The target is an aromatic-ring-hydroxylating dioxygenase from Pseudomonadota; the sequence shown may be one domain of it. The binder is a nanobody. Both chains are numbered sequentially, not by an antibody scheme.

Target sequence: MTMNRAGVEDFLFYEAELLDAWETEQWATLYTEDALYEVTSPACEDPAGADARNTLFLISDRIDRIRGRATRLTKKTAHAEYPRSKTRHMITNVRVTGGEGDETKARANFAVFRTKEDTSTIYMGEALFTLVETANGVRIRHKRCTLDLNSLYNQGRLTIIL

Starting design: QVQLQESGGGLVQAGGSLRLSCAASGSIFSRYQAGWYRQAPGKEREFVATITSSGITFYADSVKGRFTISRDNAKNTVYLQMNSLKPEDTAVYYCAVNKYQFDFDEESFLYWGQGTQVTVSS

Folding the sequences together gives this model.
């Protein structure tokens, strides 16, 4: 069964709540065994028609890496996020864009505010989701965040989960 | 601790209706996902319906369109309205709560009621 927009919104808000509470291991349980979590930049257009691809994947994690990232962020040895940043994941403009059977395709805008010590940063862009209603709950099969390149200009590296 | 008590079970003829209630103790019930599960004799306990803390509902295919879950957070109560009952709906019905949302895995539900019997005669 596909979800309507209200159900999709509340699910995405729930994912954001887990991340803002730094419940990263519970966050990882939202993903299916065949899940893919990606953070990309916009593809560069190539008018020469070459087979070159200009998509930059900052993160491309299957379930084992999703779980590993979640666990690593609970530990003091993750120095970039210890002590933990304060974050607010703002999820907006949610639209159901398709779906068949138990899958729902959706898109949202995101703006994640991160503050650590005297530094504040905004990561913003568009997230694409494939959500699935399973016997055990609602899960994410695919999440792709396309990140505004200006969002990484001053940091060089993404240290939080979007 | 959360304590749950179901009520409203009984004997009903096929095609009939029953409304189950589950009263919860504790002020944090409004933050929990609540659900109904059922177990027929000799079978595994199975998912019936859940409602998130924000009111989003999910149903097993076998009850969709016939059963309605709802909640009243002011009364710390969750309900299951069961219409168009069939003999295969005969089971003990359990109320349960889960602090995590959108998760129907039975093992994630930490607090369970004692159950109420529903019997649907043909």
């Amino acid at each position: 069964m596909t979800m309507n927009r209200a159900g999709v919104e509340d699910f995405l808000f729930y994912e954001a709540e887990l991340l803002d509470a730094w419940e990263t291991e519970q966050w990882a349980t939202l993903y299916t065994e065949d899940a893919l979590y990606e953070v990309t930049s916009p593809a560069c257009e190539d008018p020469a028609g070459a087979d070159a691809r200009n998509t930059l994947f900052l993160i491309s994690d299957r379930i084992d890496r999703i779980r590993g990232r979640a666990t690593r962020l609970t530990k003091k040895t993750a120095h970039a996020e210890y002590p933990r940043s304060k974050t607010r994941h703002m999820i907006t403009n949610v639209r159901v864009t398709g779906g068949e059977g138990d899958e729902t395709k959706a898109r949202a805008n995101f703006a994640v505010f991160r503050t650590k010590e005297d530094t504040s940063t905004i990561y913003m862009g568009e997230a694409l989701f494939t959500l699935v209603e399973t016997a055990n709950g609602v899960r994410i099969r695919h999440k792709r965040c396309t990140l505004d390149l200006n969002s990484l200009y001053n940091q060089g590296r993404l240290t939080i989960i979007l | 601790q959360v304590q749950l008590q179901e009520s409203g079970g009984g004997l009903v003829q096929a095609g009939g209706s029953l409304r189950l209630s589950c009263a919860a103790s504790g002020s944090i019930f409004s933050r929990y996902q609540a659900g109904w599960y059922r177990q027929a004799p000799g079978k595994e306990r199975e998912f019936v319906a859940t409602i998130t803390s924000s009111g989003i509902t999910f149903y097993a295919d076998s009850v969709k369109g016939r059963f309605t879950i709802s909640r009243d957070n002011a009364k710390n109560t969750v309900y299951l309205q069961m219409n168009s009952l069939k003999p295969e709906d005969t089971a003990v019905y359990y109320c349960a709560v889960n602090k995590y949302q959108f998760d129907f895995d039975e093992e994630s539900f930490l607090y369970w009621g004692q159950g109420t019997q529903v019997t649907v005669s043909s």

The structures here were modelled, and each effect on binding is a computed judgment drawn from how a structure prediction model rated the interface; nothing was measured. In the starting pose, two loops of the binder did most of the work. In CDR2, Ser54 hydrogen-bonded to the target's Asp10, Ile56 packed against Gly7 and Asp10, and Phe58 lay against Glu133 and Val138. In CDR3, Tyr100 met Gln26, Gln101 met Tyr14, Phe102 filled a patch formed by Asp10, Phe11, Tyr14 and Val138, Asp103 formed a salt bridge with Arg139, and Phe104 packed against Asn136 and Gly137. The backbones of Gln101, Phe102 and Phe104 added hydrogen bonds. Framework Lys64 touched Met1. This design was the first parent.

## D103Y/F104A

Both edits fell in CDR3. Asp103 had paired its negative charge with the target's Arg139, while Phe104 had packed against Asn136 and Gly137. Predicted annotation for D103Y/F104A: strongly affinity-reducing. The parent was kept. The model settled on no reliable pose, perhaps because the salt bridge and a large aromatic side chain were lost together.

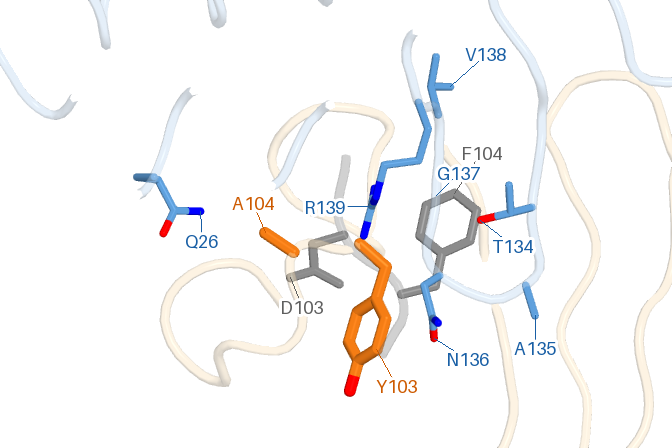
D103Y/F104A near the target's Asn136, Gly137 and Arg139, with the old side chains gray, the new ones orange and the target's residues blue. Throughout, dashed lines are the polar contacts of just the one model drawn; the text counts only contacts that most of the models share.

## S54R/F102Y/D103W

Ser54 had hydrogen-bonded to Asp10, Phe102 had filled its patch around Tyr14 and Val138, and Asp103 had held Arg139. Seemingly, this variant's predicted affinity for the target was far lower than the parent's, which stayed in place. The pose shifted. Arg54 gained a salt bridge with Glu133 and contacts with Met1, Thr2 and Gly101, and Trp103 met Phe11 and Tyr14, but Tyr102 kept only Gly7. The new contacts probably did not repay the loss of Phe102's patch and the Arg139 salt bridge.

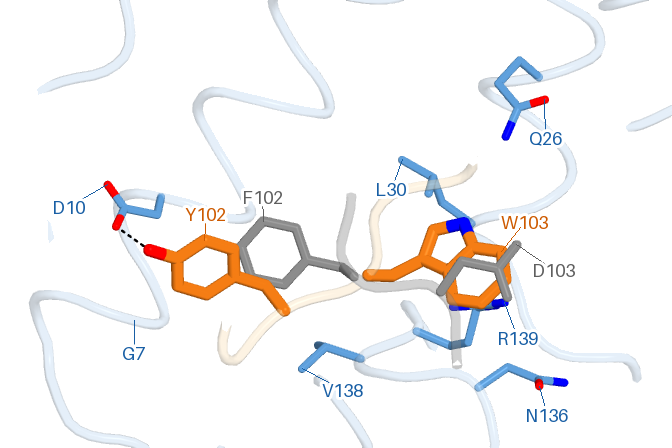
F102Y/D103W beside the target's Gly7, Asp10, Val138 and Arg139.

## Y100K/D103Q

Tyr100 had packed against Gln26, and Asp103 had paired with Arg139. If Y100K/D103Q is applied to the binder, predicted binding will stay about flat; the parent was not replaced. Lys100 still packed against Gln26 and added a hydrogen bond to it, while Gln103 hydrogen-bonded to Gln26 and Thr29. Phe102's backbone lost its bond to Arg139. The new polar contacts may have offset the lost salt bridge.

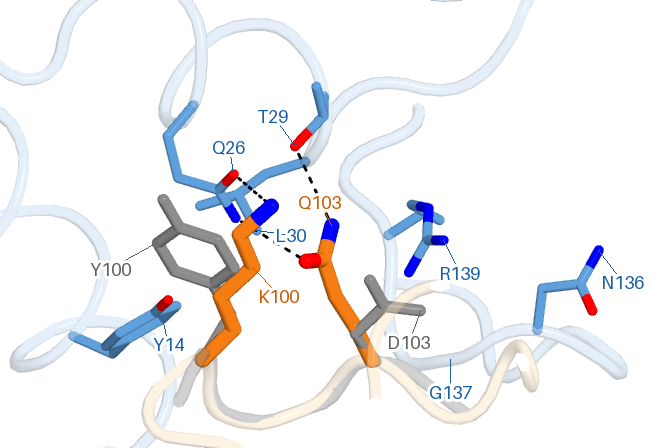
Y100K/D103Q near the target's Gln26, Thr29 and Arg139.

## S54R/F58K/F104I

Ser54 had bonded to Asp10, Phe58 had packed against Glu133 and Val138, and Phe104 against Asn136 and Gly137. Predicted annotation for S54R/F58K/F104I: affinity-reducing, by a wide margin. The parent stood. No dependable pose emerged. Replacing two aromatic side chains at once likely cost much of the packing, though the three edits cannot be separated.

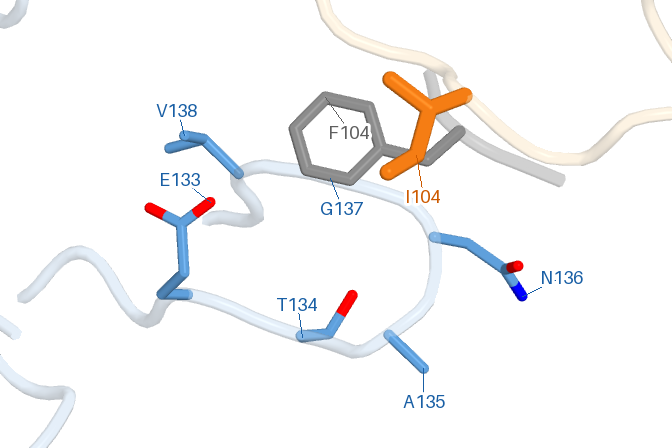
F104I near the target's Glu133, Asn136, Gly137 and Val138.

## I56V/F58W/Q101R

Ile56 had packed against Gly7 and Asp10, and Phe58 against Glu133 and Val138. Gln101, in CDR3, had packed against Tyr14 and bonded to it through its backbone. Seemingly, the predicted affinity of this variant was far below that of the parent, which was retained. The model gave no trustworthy placement, so no contacts explain the drop. Trp58 and Arg101 are both bulkier than what they replaced, and crowding is one possibility.

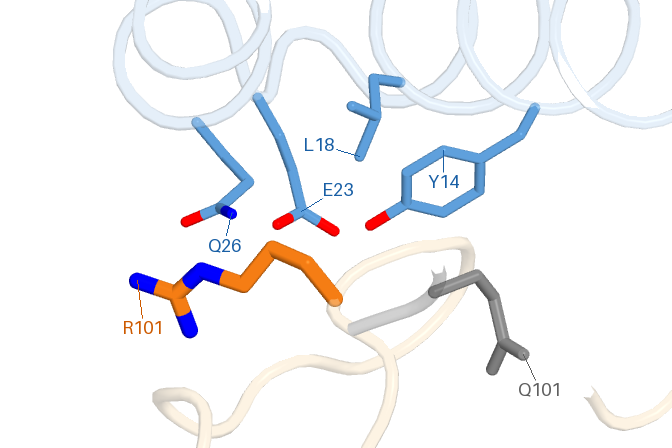
Q101R laid onto the earlier design's pose, with the target's Tyr14, Glu23 and Gln26.

## F58H/Q101Y

The same two positions were edited again, Phe58 against Glu133 and Val138 and Gln101 against Tyr14. If F58H/Q101Y is applied to the binder, predicted binding will go down sharply. The parent remained. Again the pose was unreliable. Histidine is smaller and more polar than phenylalanine, which may suit Val138 less well, but Q101Y could equally be responsible.

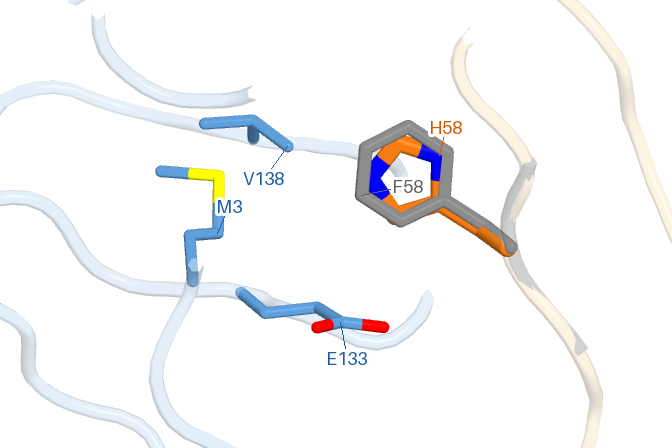
F58H laid onto the earlier design's pose, with the target's Met3, Glu133 and Val138.

## S54G/F104I

Ser54 had hydrogen-bonded to Asp10, and Phe104 had packed against Asn136 and Gly137. Predicted annotation for S54G/F104I: strongly affinity-reducing. The parent was unchanged. This time the pose was readable. Gly54 made only slight contact with Asp10, but Thr52 now hydrogen-bonded to that residue and Ile56 reached Ala6. Ile104 kept its backbone bond to Asn136 and touched Ala135, yet lost Gly137, and Phe58 lost Glu133. The smaller, non-aromatic side chain at 104 may have filled this surface less well.

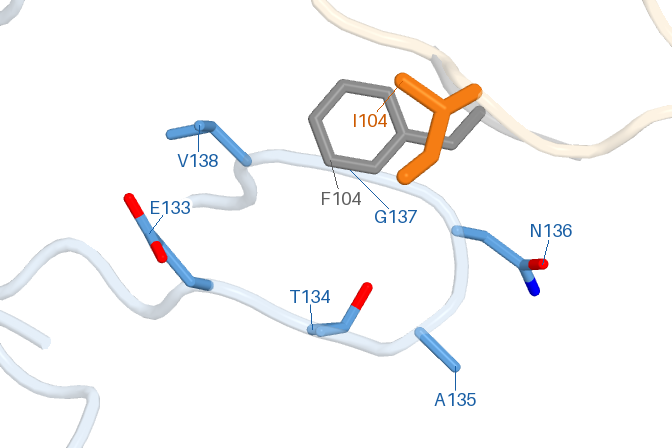
F104I near the target's Ala135, Asn136 and Gly137.

## Y100V/Q101K/D105N

Tyr100 had packed against Gln26 and Gln101 against Tyr14, while Asp105 had only grazed Asn136. Seemingly, the predicted affinity was far lower than the parent's, and the parent was kept. Lys101 gained a salt bridge with Asp10 and stayed against Tyr14, and Asn105 packed against Asn136. Val100, however, had little hold on Gln26, Gln101's backbone bond was gone, and Ile56 lost Asp10. One new charge pair apparently did not make up for those losses.

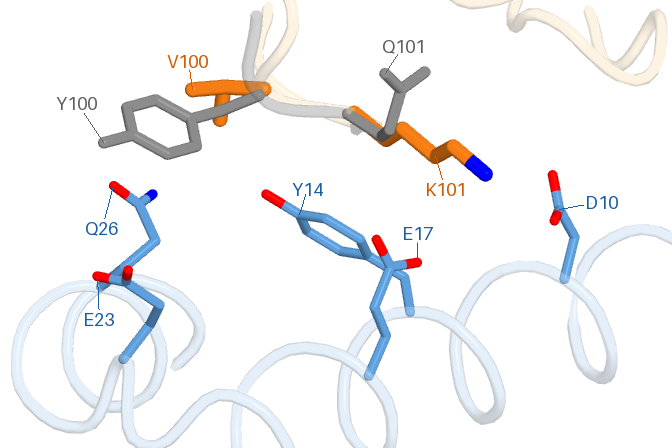
Y100V/Q101K near the target's Asp10, Tyr14 and Gln26.

## F102Y/F104G

Phe102 had filled the patch of Asp10, Phe11, Tyr14 and Val138, and Phe104 had packed against Asn136 and Gly137. If F102Y/F104G is applied to the binder, predicted binding will fall steeply. The parent held its place. No pose could be relied on. Glycine has no side chain to replace the phenylalanine's packing, a likely part of the cost.

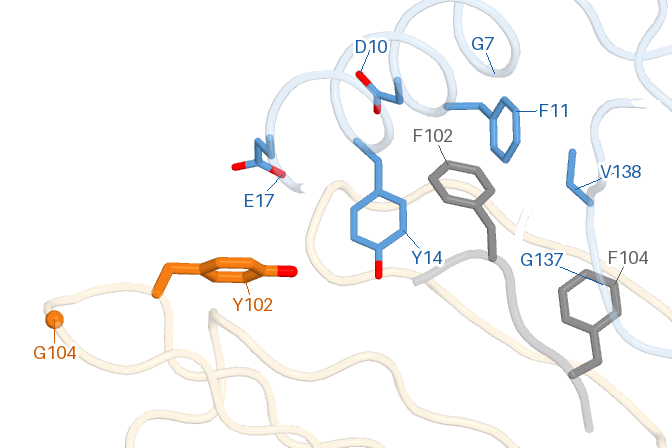
F102Y/F104G laid onto the earlier design's pose, with the target's Asp10, Phe11, Tyr14 and Val138.

## S54D/F102N

Ser54 had bonded to Asp10, and Phe102 had occupied its largely hydrophobic patch. Predicted annotation for S54D/F102N: affinity-reducing, by a large margin. The parent stayed. The model found no firm pose. Asp54 would have brought a negative charge towards the target's Asp10, and Asn102 is small and polar where an aromatic ring had been; either could have hurt.

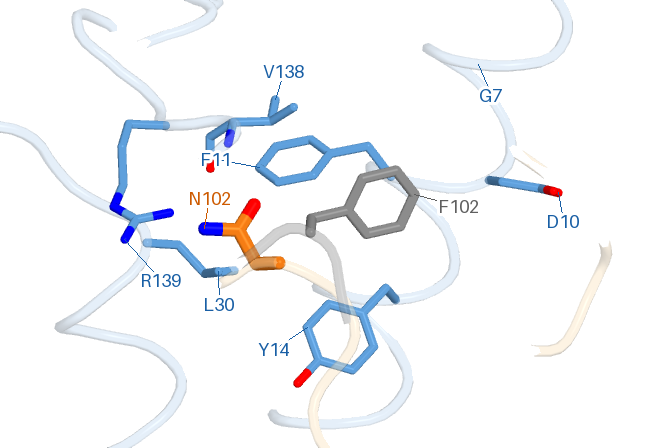
F102N laid onto the earlier design's pose, with the target's Asp10, Phe11, Tyr14 and Val138.

## S54G/Y100I

Ser54 had hydrogen-bonded to Asp10, and Tyr100 had packed against Gln26. Seemingly, this variant's predicted affinity for the target was higher than the parent's. It became the new parent, with both edits carried forward. Gly54 gave up the hydrogen bond, but Thr52 formed one to Asp10 and Ile56 reached Ala6. Ile100 still packed against Gln26. Thr52 may have covered for the lost serine; the share owed to each edit is unknown.

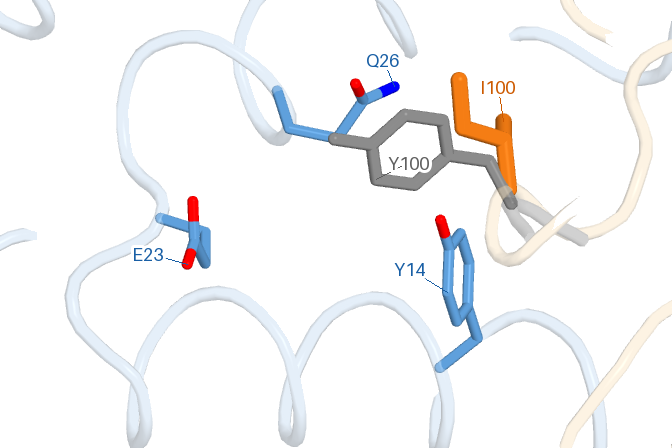
Y100I near the target's Tyr14, Glu23 and Gln26.

## D103Y/F104Q

In the new parent, Asp103 still paired with Arg139 and Phe104 still packed against Asn136 and Gly137. If D103Y/F104Q is applied to the binder, predicted binding will drop markedly. The parent was kept. Tyr103 hydrogen-bonded to Gln26 and Thr29 and packed against Leu30 and Arg139, and Gln104 kept every listed contact of the phenylalanine. The contacts alone do not account for so large a fall, though the salt bridge and an aromatic ring were both gone.

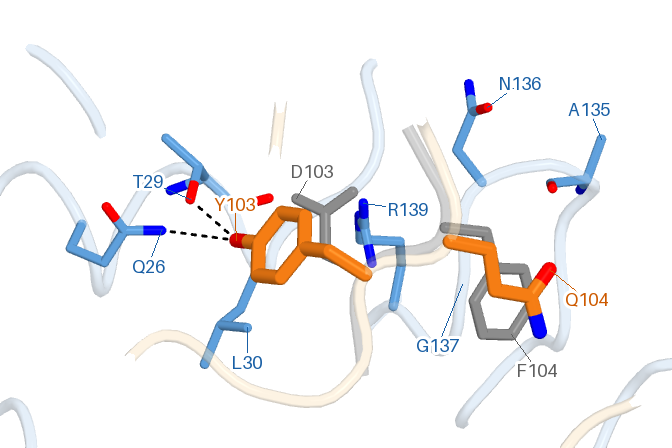
D103Y/F104Q near the target's Gln26, Thr29, Asn136 and Arg139.

## G54E/Q101S

Gly54 had made slight contact with Asp10, and Gln101 had packed against Tyr14 and bonded to it through its backbone. Predicted annotation for G54E/Q101S: strongly affinity-reducing. The parent stood. The pose was not dependable. Glu54 would have placed a negative charge near Asp10, a plausible source of repulsion, while Ser101 offered less side chain to cover Tyr14.

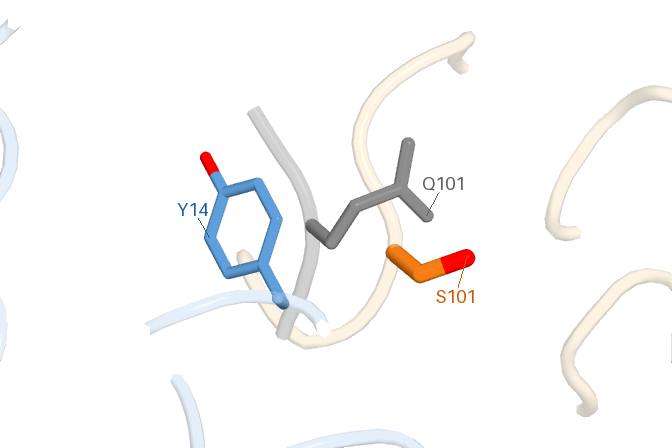
Q101S near the target's Tyr14.

## F102Y/D105W

Phe102 had packed against Asp10, Phe11, Tyr14 and Val138, and Asp105 had only grazed Asn136. Seemingly, the predicted affinity was far lower than that of the parent, which remained. Yet Tyr102 kept all of the phenylalanine's contacts and added hydrogen bonds to Asp10 and the backbone of Phe11. Trp105 gained nothing, and Ile56 lost Ala6. These contacts do not explain the size of the drop.

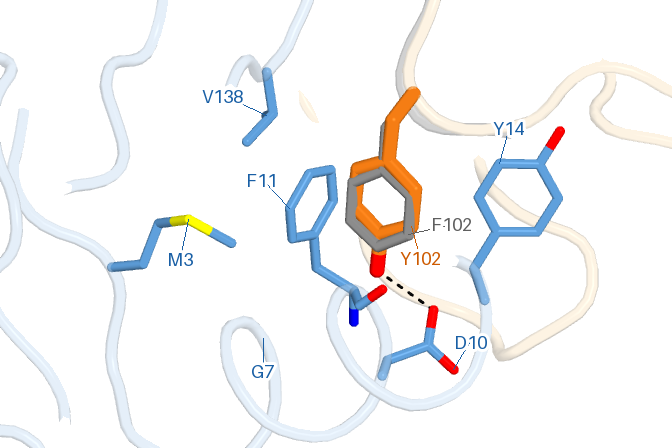
F102Y near the target's Asp10, Phe11, Tyr14 and Val138.

## N98S/F104W

Asn98, in CDR3, had no steady contact with the target, whereas Phe104 had packed against Asn136 and Gly137. If N98S/F104W is applied to the binder, predicted binding will go up. This design became the parent, keeping both edits. Trp104 retained the old contacts and added Glu133, Ala135 and Val138, with a side-chain hydrogen bond to the backbone of Ala135. Asp105 now packed against Asn136, and Ser98 still touched nothing steadily. The larger aromatic side chain probably covered more of the surface.

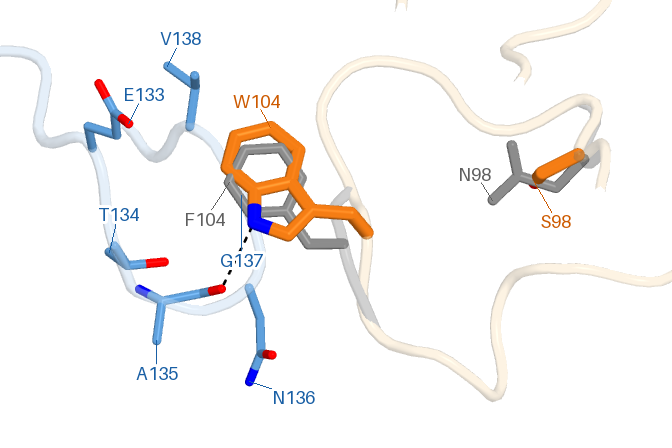
N98S/F104W near the target's Glu133, Ala135, Asn136 and Val138.

## I56T/D105N/L110E

Ile56 had packed against Ala6, Gly7 and Asp10, and Asp105 against Asn136; Leu110, in CDR3, had no steady contact. Predicted annotation for I56T/D105N/L110E: affinity-enhancing. All three edits were carried forward. Thr56 lost Ala6 but kept Gly7 and hydrogen-bonded to Asp10. Asn105 still packed against Asn136, and Glu110 made no steady contact. The polar threonine may suit the charged Asp10 better than isoleucine did, though the edits were not tested apart.

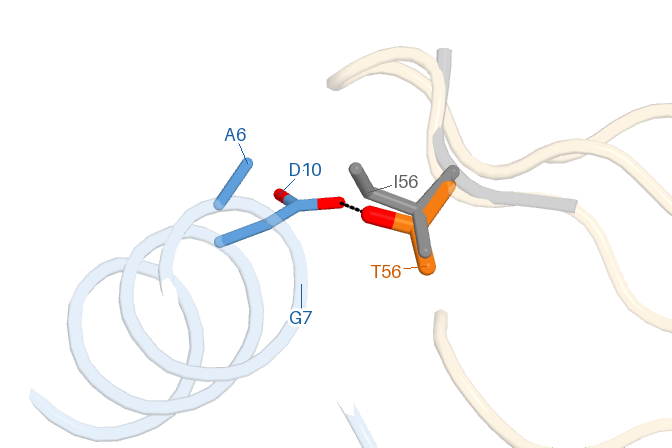
I56T near the target's Ala6, Gly7 and Asp10.

## What this target wants from a binder

The last parent was the best design overall, with a predicted affinity far higher than the starting design's. It carried S54G, I56T, N98S, Y100I, F104W, D105N and L110E.

Final design: QVQLQESGGGLVQAGGSLRLSCAASGSIFSRYQAGWYRQAPGKEREFVATITSGGTTFYADSVKGRFTISRDNAKNTVYLQMNSLKPEDTAVYYCAVSKIQFDWNEESFEYWGQGTQVTVSS

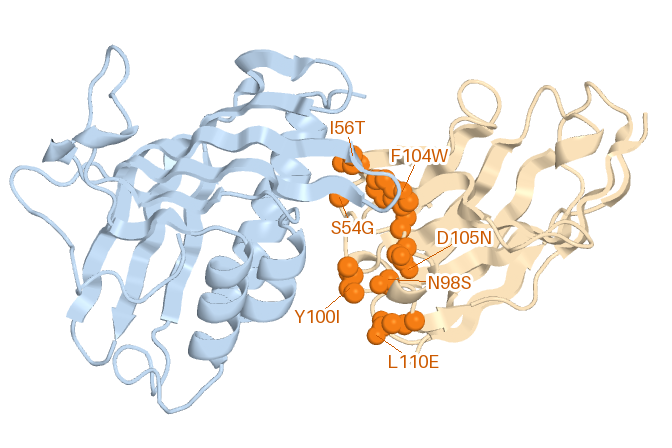
The whole final complex, with the target pale blue, the binder pale orange and the side chains that differ from the start shown as orange spheres.

The predictions favor a large aromatic side chain at 104, over the strand residues around Asn136. Tryptophan appeared in an improved design, while alanine, isoleucine, glycine and glutamine all appeared in much weaker ones, always beside other edits. They also favor keeping Phe102, since tyrosine and asparagine came only with large losses, even when tyrosine preserved the contacts. Phe58 and Gln101 likewise look best left alone, as no design that changed them held up, though neither was changed by itself.

Around Asp10, the predictions favor small or polar groups: Thr52 and Thr56 as hydrogen-bonding partners, with glycine tolerated at 54. Acidic residues at 54 are best avoided, and arginine there fared no better. At 103, aspartate's salt bridge with Arg139 is the safe choice. Glutamine was tolerated alongside Y100K, but tyrosine and tryptophan came with large losses. Position 100, facing Gln26, is more forgiving: isoleucine and lysine both served, while the smaller valine appeared only in a weak design. Asparagine at 105 occurred in both a weak design and the best one, so its own effect remains open, as do those of the edits at 98 and 110, which made no steady contact.